Mutating a minibinder against a DUF3168 domain-containing protein

Target sequence: MAITYENVIYDRCISSLHTLIADEFSVPVYFDEHEGNQSFVITPVEDSLGELLANGQSRNYTINISYQLDSGRNYSKNSVRQVALIAERLKRLIFNNKNYSSGGSRQFYNAEVNTVEYLRNEDDDNLLEASMEVSMSTLEIV

Starting binder sequence: SLRKKLESLLYFLNDLFIDRRDPGPRRKIRTTMEEMRRVAEGPEIKGDVAELIRMVEELLAIDLKEDPEAANRMMDRVQRKISEIIRRLEQ

A model of the two together, with the target as the first chain:
Amino acid sequence: MAITYENVIYDRCISSLHTLIADEFSVPVYFDEHEGNQSFVITPVEDSLGELLANGQSRNYTINISYQLDSGRNYSKNSVRQVALIAERLKRLIFNNKNYSSGGSRQFYNAEVNTVEYLRNEDDDNLLEASMEVSMSTLEIV
Amino acid sequence: SLRKKLESLLYFLNDLFIDRRDPGPRRKIRTTMEEMRRVAEGPEIKGDVAELIRMVEELLAIDLKEDPEAANRMMDRVQRKISEIIRRLEQ
Repeated sequence: MAITYENVIYDRCISSLHTLIADEFSVPVYFDEHEGNQSFVITPVEDSLGELLANGQSRNYTINISYQLDSGRNYSKNSVRQVALIAERLKRLIFNNKNYSSGGSRQFYNAEVNTVEYLRNEDDDNLLEASMEVSMSTLEIV
Repeated sequence: SLRKKLESLLYFLNDLFIDRRDPGPRRKIRTTMEEMRRVAEGPEIKGDVAELIRMVEELLAIDLKEDPEAANRMMDRVQRKISEIIRRLEQ
């Protein structure tokens, strides 16, 4: 049996989150920086050992999903409310897909949104953000 | 007021990107644009509103599933036009 090396945080975790978000929303998804009026940015945060097994391991991954909305000088209570709505929909999306498979292959399990932080750039009043920490686990068998 | 209608339009346009399958935002956008036409006063503002409406119609014609980046870029242009009109109303 040949050992295959997989970029699990990107190929399973981030790729699956991208697919879920793109199917749910029409907001573009990026992996490096925010662009345009509104976007999601998905970045890796942490990879840690869950449980060591005889034939492999479970691992815990933490990923940040940042939703950013450029409100322009037209900021209003509705813009803050919209950011909160997006965060709520993402929490529901993750809850409904906490054990996710694609093409018959389990991508991750026990996914959840651990925290949501609402941010406003002090130097740019126009940029509103929901920064969301998402965690999930993988089973990686030799 | 026209200012309030522009703020509502911005909200409904952003909402359009949240659930492309929901026909509600599109109906609210069109209703808001009709109201904007009625309340706009003066030839300069009426011209601005007519141009904004043409831009919004262009945005609404973009396939949100197939080309969300193009829609996002057009939305950015629409948002800037809305900001321009609001600034003019404040003078």

All structures and binding effects here are computed predictions that only experiments could confirm.

1. The starting binder is the first baseline. In its helix 4, Asn72 rests on target Pro28 and Gly36 and hydrogen-bonds to the backbone of target Glu35, Asn37 and Gln38, while Gln79 bonds to the backbone of target Asp70 and Ser71. What does Asn72Glu + Gln79Glu do? It is predicted to be severely damaging, leaving no reliable pose. Added negative charge near target Glu35 and Asp70, or the extra length at 72, may be responsible.

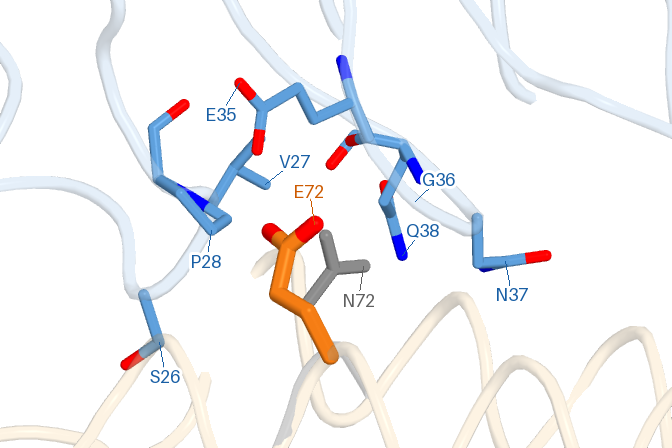
Asn72Glu overlaid on the baseline pose near target Pro28 and Glu35 to Gln38, with the old side chain gray, the new one orange and target residues blue. Throughout, dashed lines are the polar contacts of just the one model drawn; the text counts only contacts that most of the models share.

2. In binder helix 1, Phe17 lies against target Ser26 and Gln38, sharing a backbone hydrogen bond with Ser26, and Ile18 contacts target Leu85, Ile86 and Arg89. How does Phe17Leu + Ile18Ala fare? It ranks far worse and cannot be placed with confidence. Shrinking both side chains probably removes too much buried nonpolar surface.

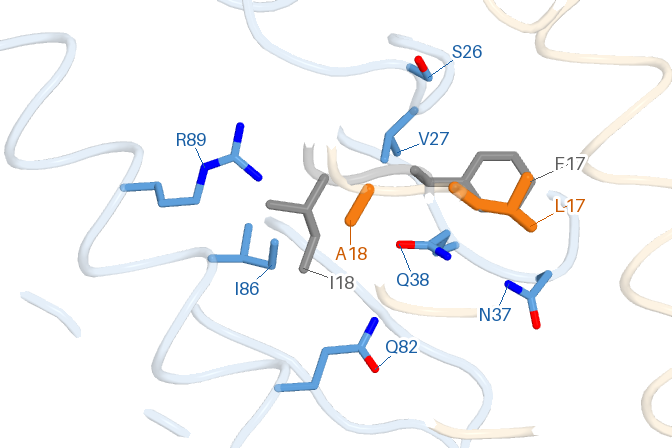
Phe17Leu + Ile18Ala near target Ser26, Gln38, Ile86 and Arg89.

3. Binder loop residue Arg21 forms a salt bridge and a backbone contact with target Asp23, while Pro68 in helix 4 grazes target Ser26 and Pro28. What follows from Arg21Asn + Pro68Phe? Predicted affinity is much lower, with no dependable pose. Asparagine cannot form the salt bridge, and phenylalanine may crowd the target.

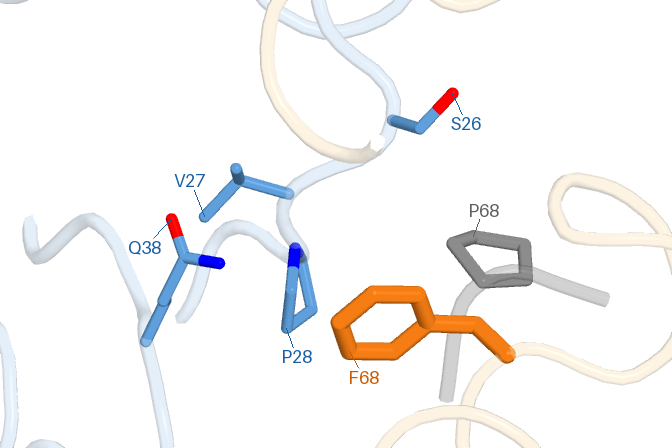
Pro68Phe near target Ser26, Pro28 and Gln38.

4. Leu64, in a binder loop, brushes target Ser26, and Gln79 bonds to the backbone of target Asp70 and Ser71. What is the effect of Leu64Glu + Gln79Lys? The mutant is predicted to weaken binding greatly, and its placement is uncertain. Losing leucine could unsettle the loop, though the lysine may also contribute.

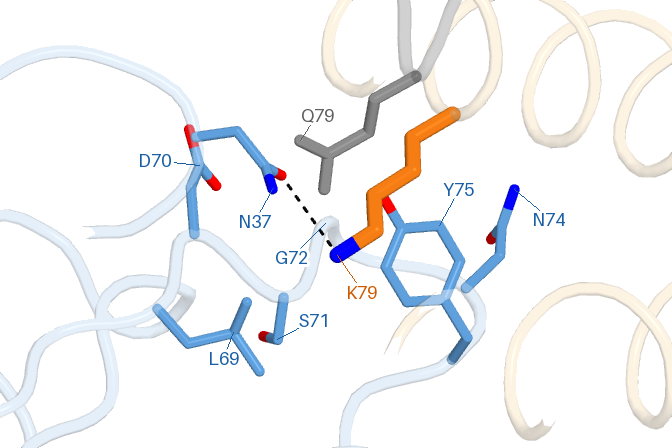
Gln79Lys near target Asn37, Asp70 and Ser71.

5. Binder loop residue Arg20 hydrogen-bonds to target Ser26 and the backbone of target Asp23 and Phe25, while Gln79 meets target Asp70 and Ser71. Where does Arg20Asp + Gln79Tyr rank? Far worse, without a credible pose. Aspartate cannot donate arginine's hydrogen bonds and may be repelled by this acidic stretch of the target; tyrosine's share is unknown.

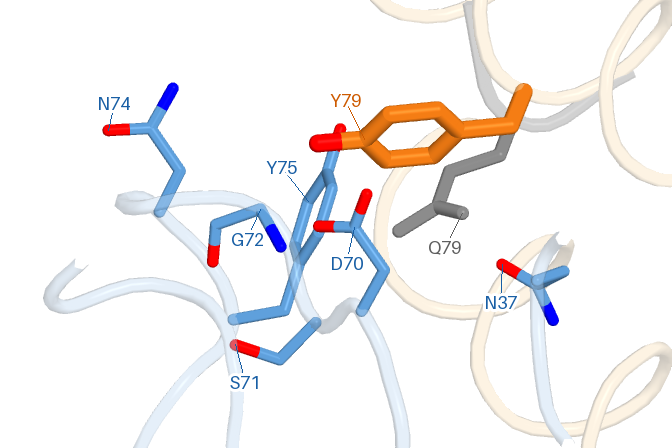
Gln79Tyr near target Asn37, Asp70 and Ser71.

6. Binder Ile18 sits against target Leu85, Ile86 and Arg89, and Ser83 in helix 4 hydrogen-bonds to target Asn74. What comes of Ile18Val + Ser83Asp? The pair is predicted to be advantageous and becomes the baseline. Val18 keeps the same partners, Asp83 only skims target Gly72, Arg73 and Asn74, and binder Asn14 loses its hydrogen bond to target Gln82. These contacts do not explain the gain.

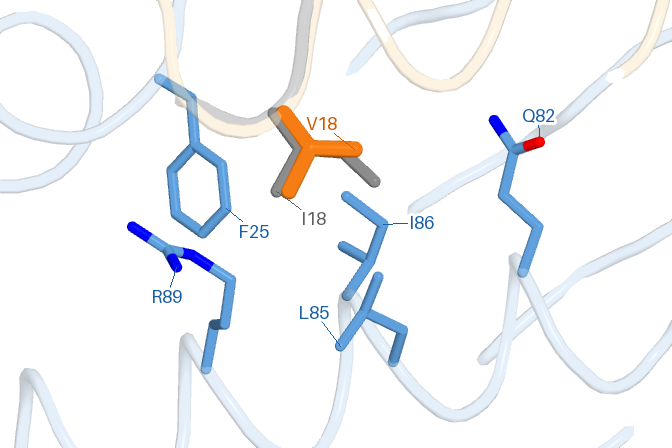
Ile18Val near target Leu85, Ile86 and Arg89.

7. Binder Asn72 contacts target Pro28 and the backbone of target Glu35, Asn37 and Gln38, while Asp76, a turn further along, hardly reaches target Gly36 and Asn37. How does Asn72Asp + Asp76Leu compare? The modelled interface improves, and both mutations are carried forward. Asp72 keeps the bonds to the target's Asn37 and Gln38 backbone, and both new residues nestle against target Gly36 and Asn37. Closer packing and removal of a charge near target Asp70 are plausible reasons.

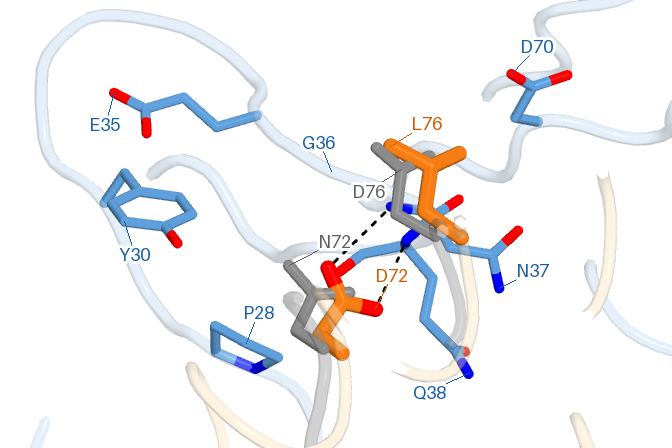
Asn72Asp + Asp76Leu near target Pro28, Gly36, Asn37, Gln38 and Asp70.

8. Tyr11 in binder helix 1 leans on target Asn78, and Leu64 now makes a backbone hydrogen bond to target Ser26. What does Tyr11Phe + Leu64Arg bring? Predicted affinity is much lower. The new residues retain those neighbors, but the bond at 64 goes, as do salt bridges from binder Asp19 to target Arg89 and binder Arg21 to target Asp23. A loop rearrangement may have spread across the interface.

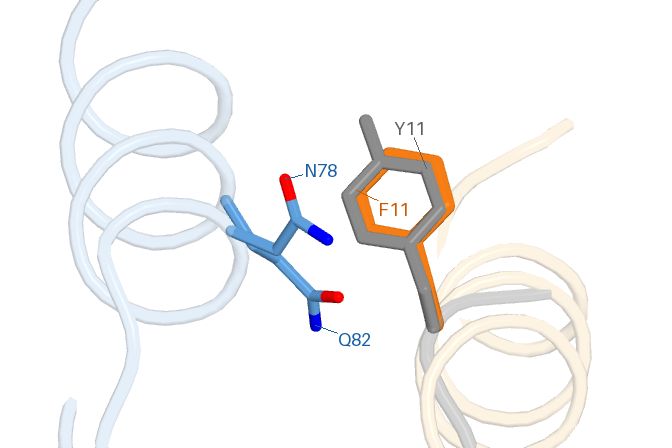
Tyr11Phe near target Asn78 and Gln82.

9. Binder Tyr11 touches target Asn78, whereas Ile82 in helix 4 has no consistent target partner. What happens with Tyr11Glu + Ile82Trp? The mutant ranks worse. Glu11 forms a salt bridge with target Arg81, as does binder Asp15, and Trp82 reaches target Asn74. However, binder Asn14 and Gln79 lose hydrogen bonds to target Asn37 and Asp70, respectively, which may outweigh the new contacts.

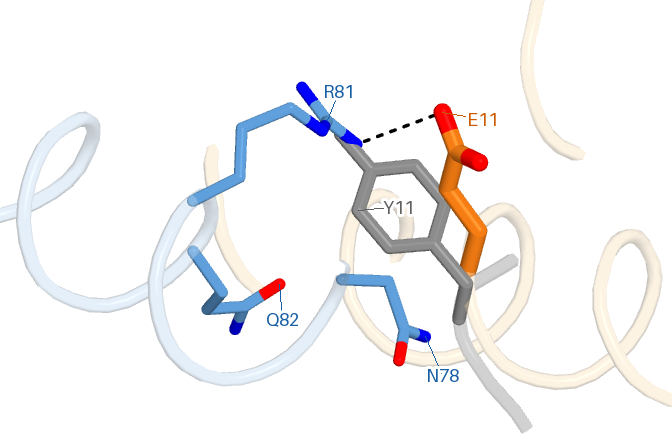
Tyr11Glu near target Asn78, Arg81 and Gln82.

10. Ser8 in binder helix 1 makes no lasting target contact, and Gln79 bonds to the backbone of target Asp70. How does Ser8Asp + Gln79Arg perform? It is predicted to strengthen binding and takes over as the baseline. Asp8 still has no steady partner, but Arg79 forms a salt bridge with target Asp70 and a hydrogen bond to target Asn37. Arginine's long reach and forked, charged tip may suit this spot, although the earlier lysine was paired with a different mutation and offers no clean comparison.

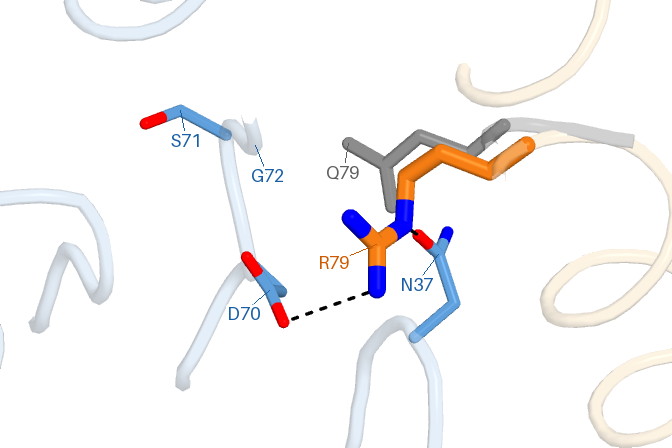
Gln79Arg near target Asn37 and Asp70.

11. Binder loop residue Asp67 has no regular target contact, and Met75 in helix 4 rests on target Asn37. What is the result of Asp67Asn + Met75Ala? It is predicted to be tolerated, ranking about the same, so the baseline stays. Asn67 remains unengaged and Ala75 still meets target Asn37, suggesting that methionine's length is dispensable.

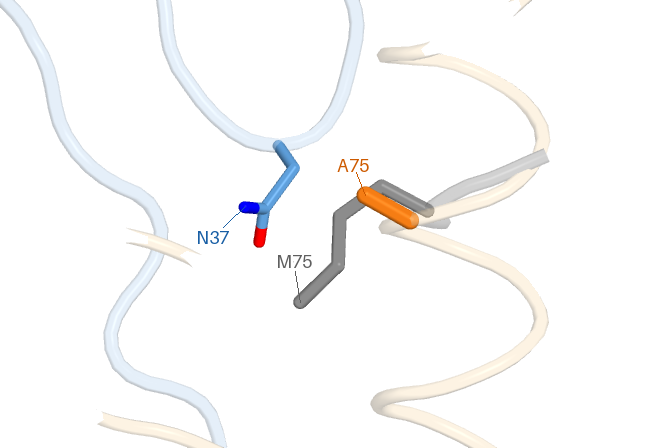
Met75Ala beside target Asn37.

12. Binder Leu64 bonds through its backbone to target Ser26, and Ile86 in helix 4 just reaches target Asn74. How does Leu64Gln + Ile86Asp turn out? The modelled interface deteriorates sharply. Asp86 gains a salt bridge with target Arg73 and a hydrogen bond to target Asn74, but Gln64 loses the Ser26 bond, and binder Arg20 and Arg21 give up bonds to the target backbone. Disruption around the loops seems to outweigh a gain at the edge.

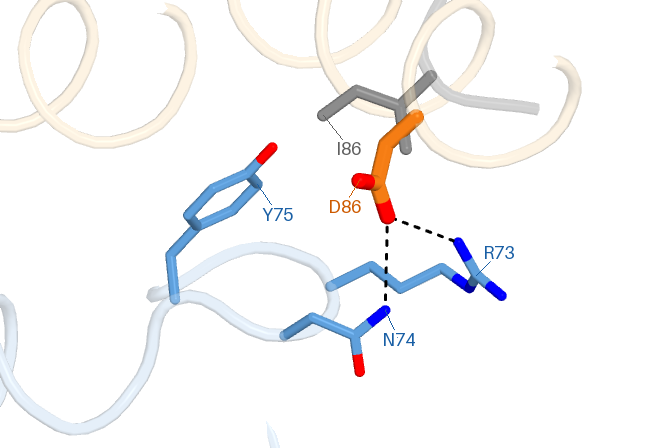
Ile86Asp near target Arg73, Asn74 and Tyr75.

13. Asp15 in binder helix 1 lightly touches target Gln82, and Phe17 lies against target Ser26 and Gln38. What should be expected of Asp15Ser + Phe17Arg? It ranks far worse, and no trustworthy pose emerges. Replacing a well-seated aromatic ring with a flexible, charged chain is the likelier cause.

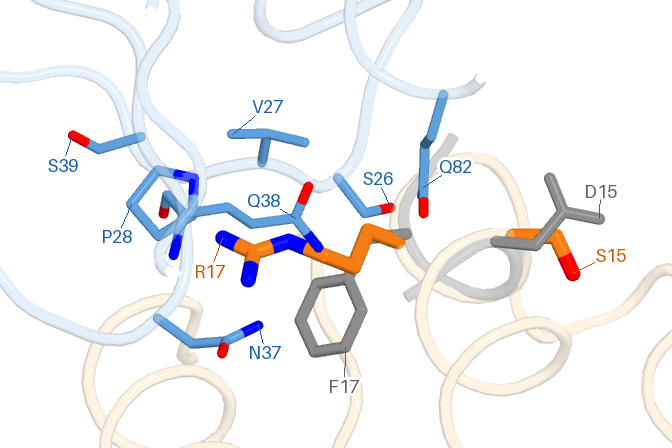
Asp15Ser + Phe17Arg overlaid on the baseline pose near target Ser26, Gln38 and Gln82.

14. Binder Phe17 contacts target Ser26 and Gln38, and loop residue Asp19 forms a salt bridge with target Arg89. What does Phe17Ile + Asp19Tyr do? It is predicted to be highly damaging, with no convincing pose. Tyrosine forfeits the charge pairing, and isoleucine, like leucine earlier, may be a poor substitute for a flat ring.

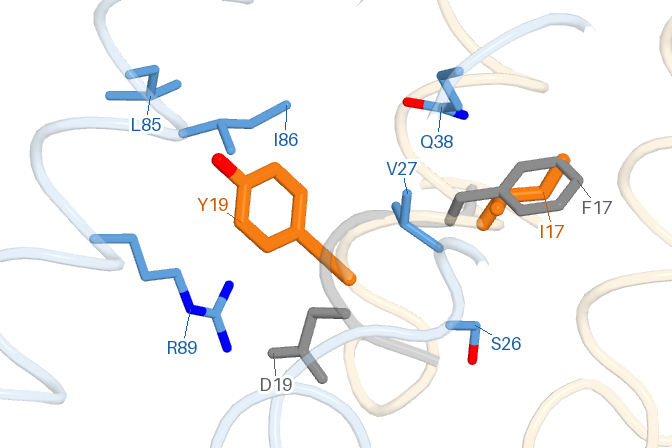
Phe17Ile + Asp19Tyr near target Ser26, Gln38 and Arg89.

15. Glu7 in binder helix 1 grazes target Asn74, and Val18 fits against target Ile86 and Arg89. How does Glu7Ser + Val18His fare? Predicted affinity is far lower, and the binder has no reliable placement. Histidine is probably too large and polar for the space valine fills.

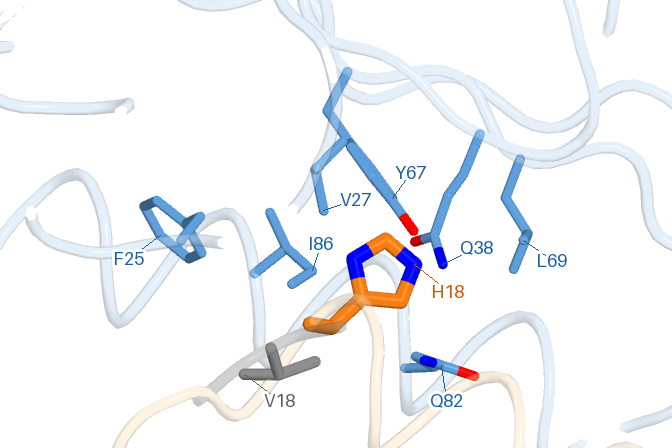
Val18His overlaid on the baseline pose near target Phe25, Val27, Gln82 and Ile86.

16. Binder Tyr11 still leans on target Asn78, and Leu64 still bonds to target Ser26. Where does Tyr11Phe + Leu64Trp stand? It ranks far worse. Phe11 adds contact with target Gln82, but Trp64 loses the Ser26 bond, and binder Arg20 releases the backbone of target Ala22 and Phe25. The recurring trouble at 64 points to that loop, though a role for tyrosine's hydroxyl cannot be excluded.

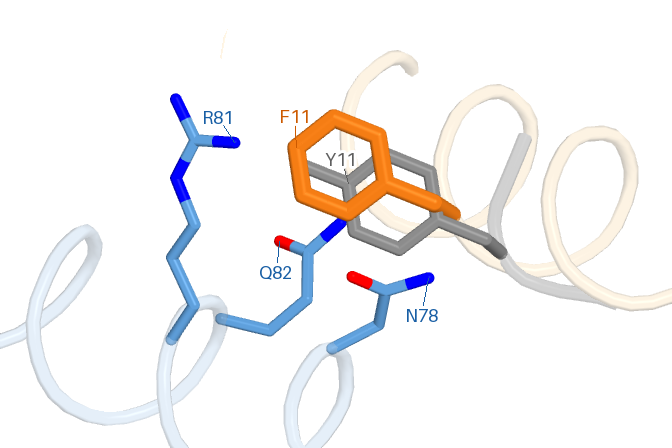
Tyr11Phe near target Asn78, Arg81 and Gln82.

17. Binder Glu7 skims target Asn74, while Leu64 holds target Ser26 through its backbone. What follows from Glu7Leu + Leu64Ile? The mutant is predicted to weaken binding substantially. Leu7 reaches target Tyr75, but the pose shifts: binder Ile64 and Phe17 loosen from target Ser26, and binder Asp19 loses its salt bridge to target Arg89. Either isoleucine's branching near the backbone or the new contact at 7 could drive the shift.

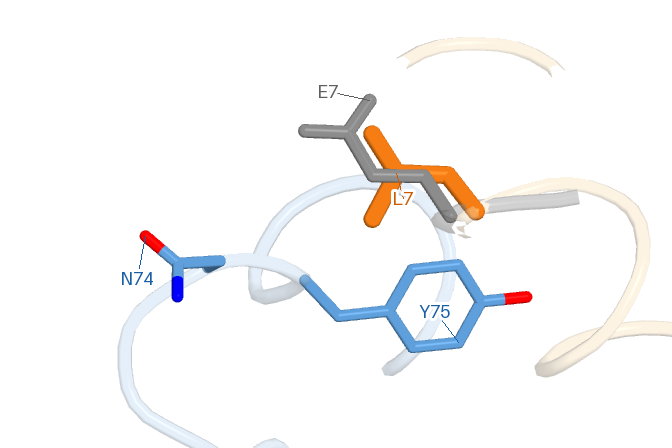
Glu7Leu near target Asn74 and Tyr75.

18. Binder Asp15 brushes target Gln82, and Asp72 touches target Pro28 while bonding to the backbone of target Asn37 and Gln38. What is the effect of Asp15Glu + Asp72Glu? The modelled interface deteriorates markedly. Glu15 changes little, but binder Glu72, Asn14 and Phe17 all lose interactions with target Gln38. As in the first mutant, glutamate may be too long at 72.

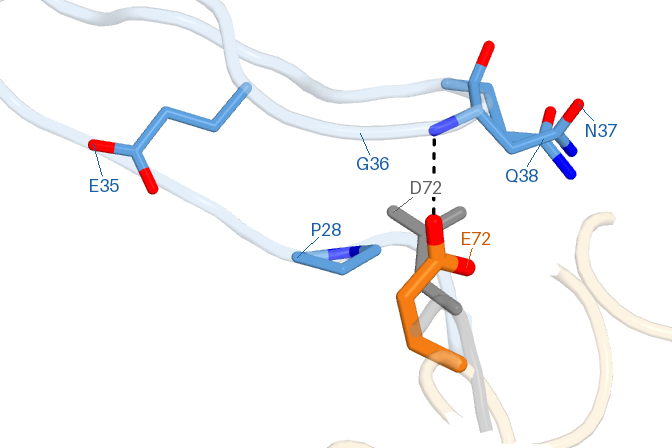
Asp72Glu near target Pro28, Asn37 and Gln38.

19. Binder Val18 contacts target Ile86 and Arg89, and Glu69 in helix 4 rests on target Pro28. How does Val18Leu + Glu69Arg compare? It ranks worse. Leu18 reaches target Gln82, and Arg69 adds contacts with target Tyr30 and the Val29 backbone, yet binder Phe17 no longer sits snugly against target Ser26 and Gln38. The longer side chains may lever that ring out of place.

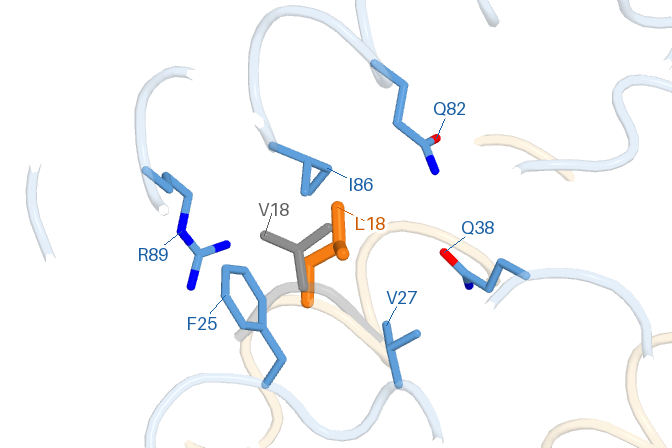
Val18Leu near target Gln82, Ile86 and Arg89.

The best design is mutant 10, which carries Ser8Asp + Ile18Val + Asn72Asp + Asp76Leu + Gln79Arg + Ser83Asp. It ranks far better than the starting binder, with a confidently predicted interface.

Final binder sequence: SLRKKLEDLLYFLNDLFVDRRDPGPRRKIRTTMEEMRRVAEGPEIKGDVAELIRMVEELLAIDLKEDPEAADRMMLRVRRKIDEIIRRLEQ

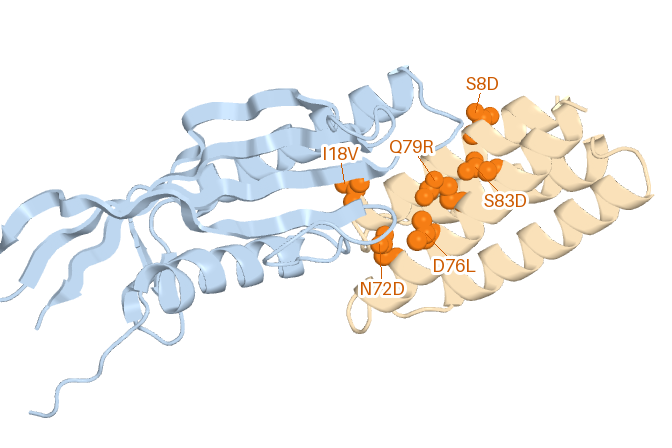
The whole final complex, with the target pale blue, the binder pale orange and side chains that differ from the start as orange spheres.

Because mutations came in pairs, preferences at single positions are inferences. Around binder helix 1, the predictions favor aromatic Phe17 against target Ser26 and Gln38, compact nonpolar Val18 against target Ile86, and polar Asn14 beside target Asn37. In the loops, they favor Asp19 paired with target Arg89, Arg20 and Arg21 bonding around target Asp23, and Leu64 beside target Ser26. Along helix 4, they favor short Asp72 at the backbone of target Asn37 and Gln38, nonpolar Leu76 over target Gly36 and Asn37, and positive Arg79 facing target Asp70. Binder positions 67 and 75 appear more forgiving.

The predictions argue against replacing binder Phe17 or Leu64, using alanine, histidine or leucine at 18, lengthening 72 to glutamate, or adding peripheral contacts at the expense of those around target Ser26, Asn37 and Gln38.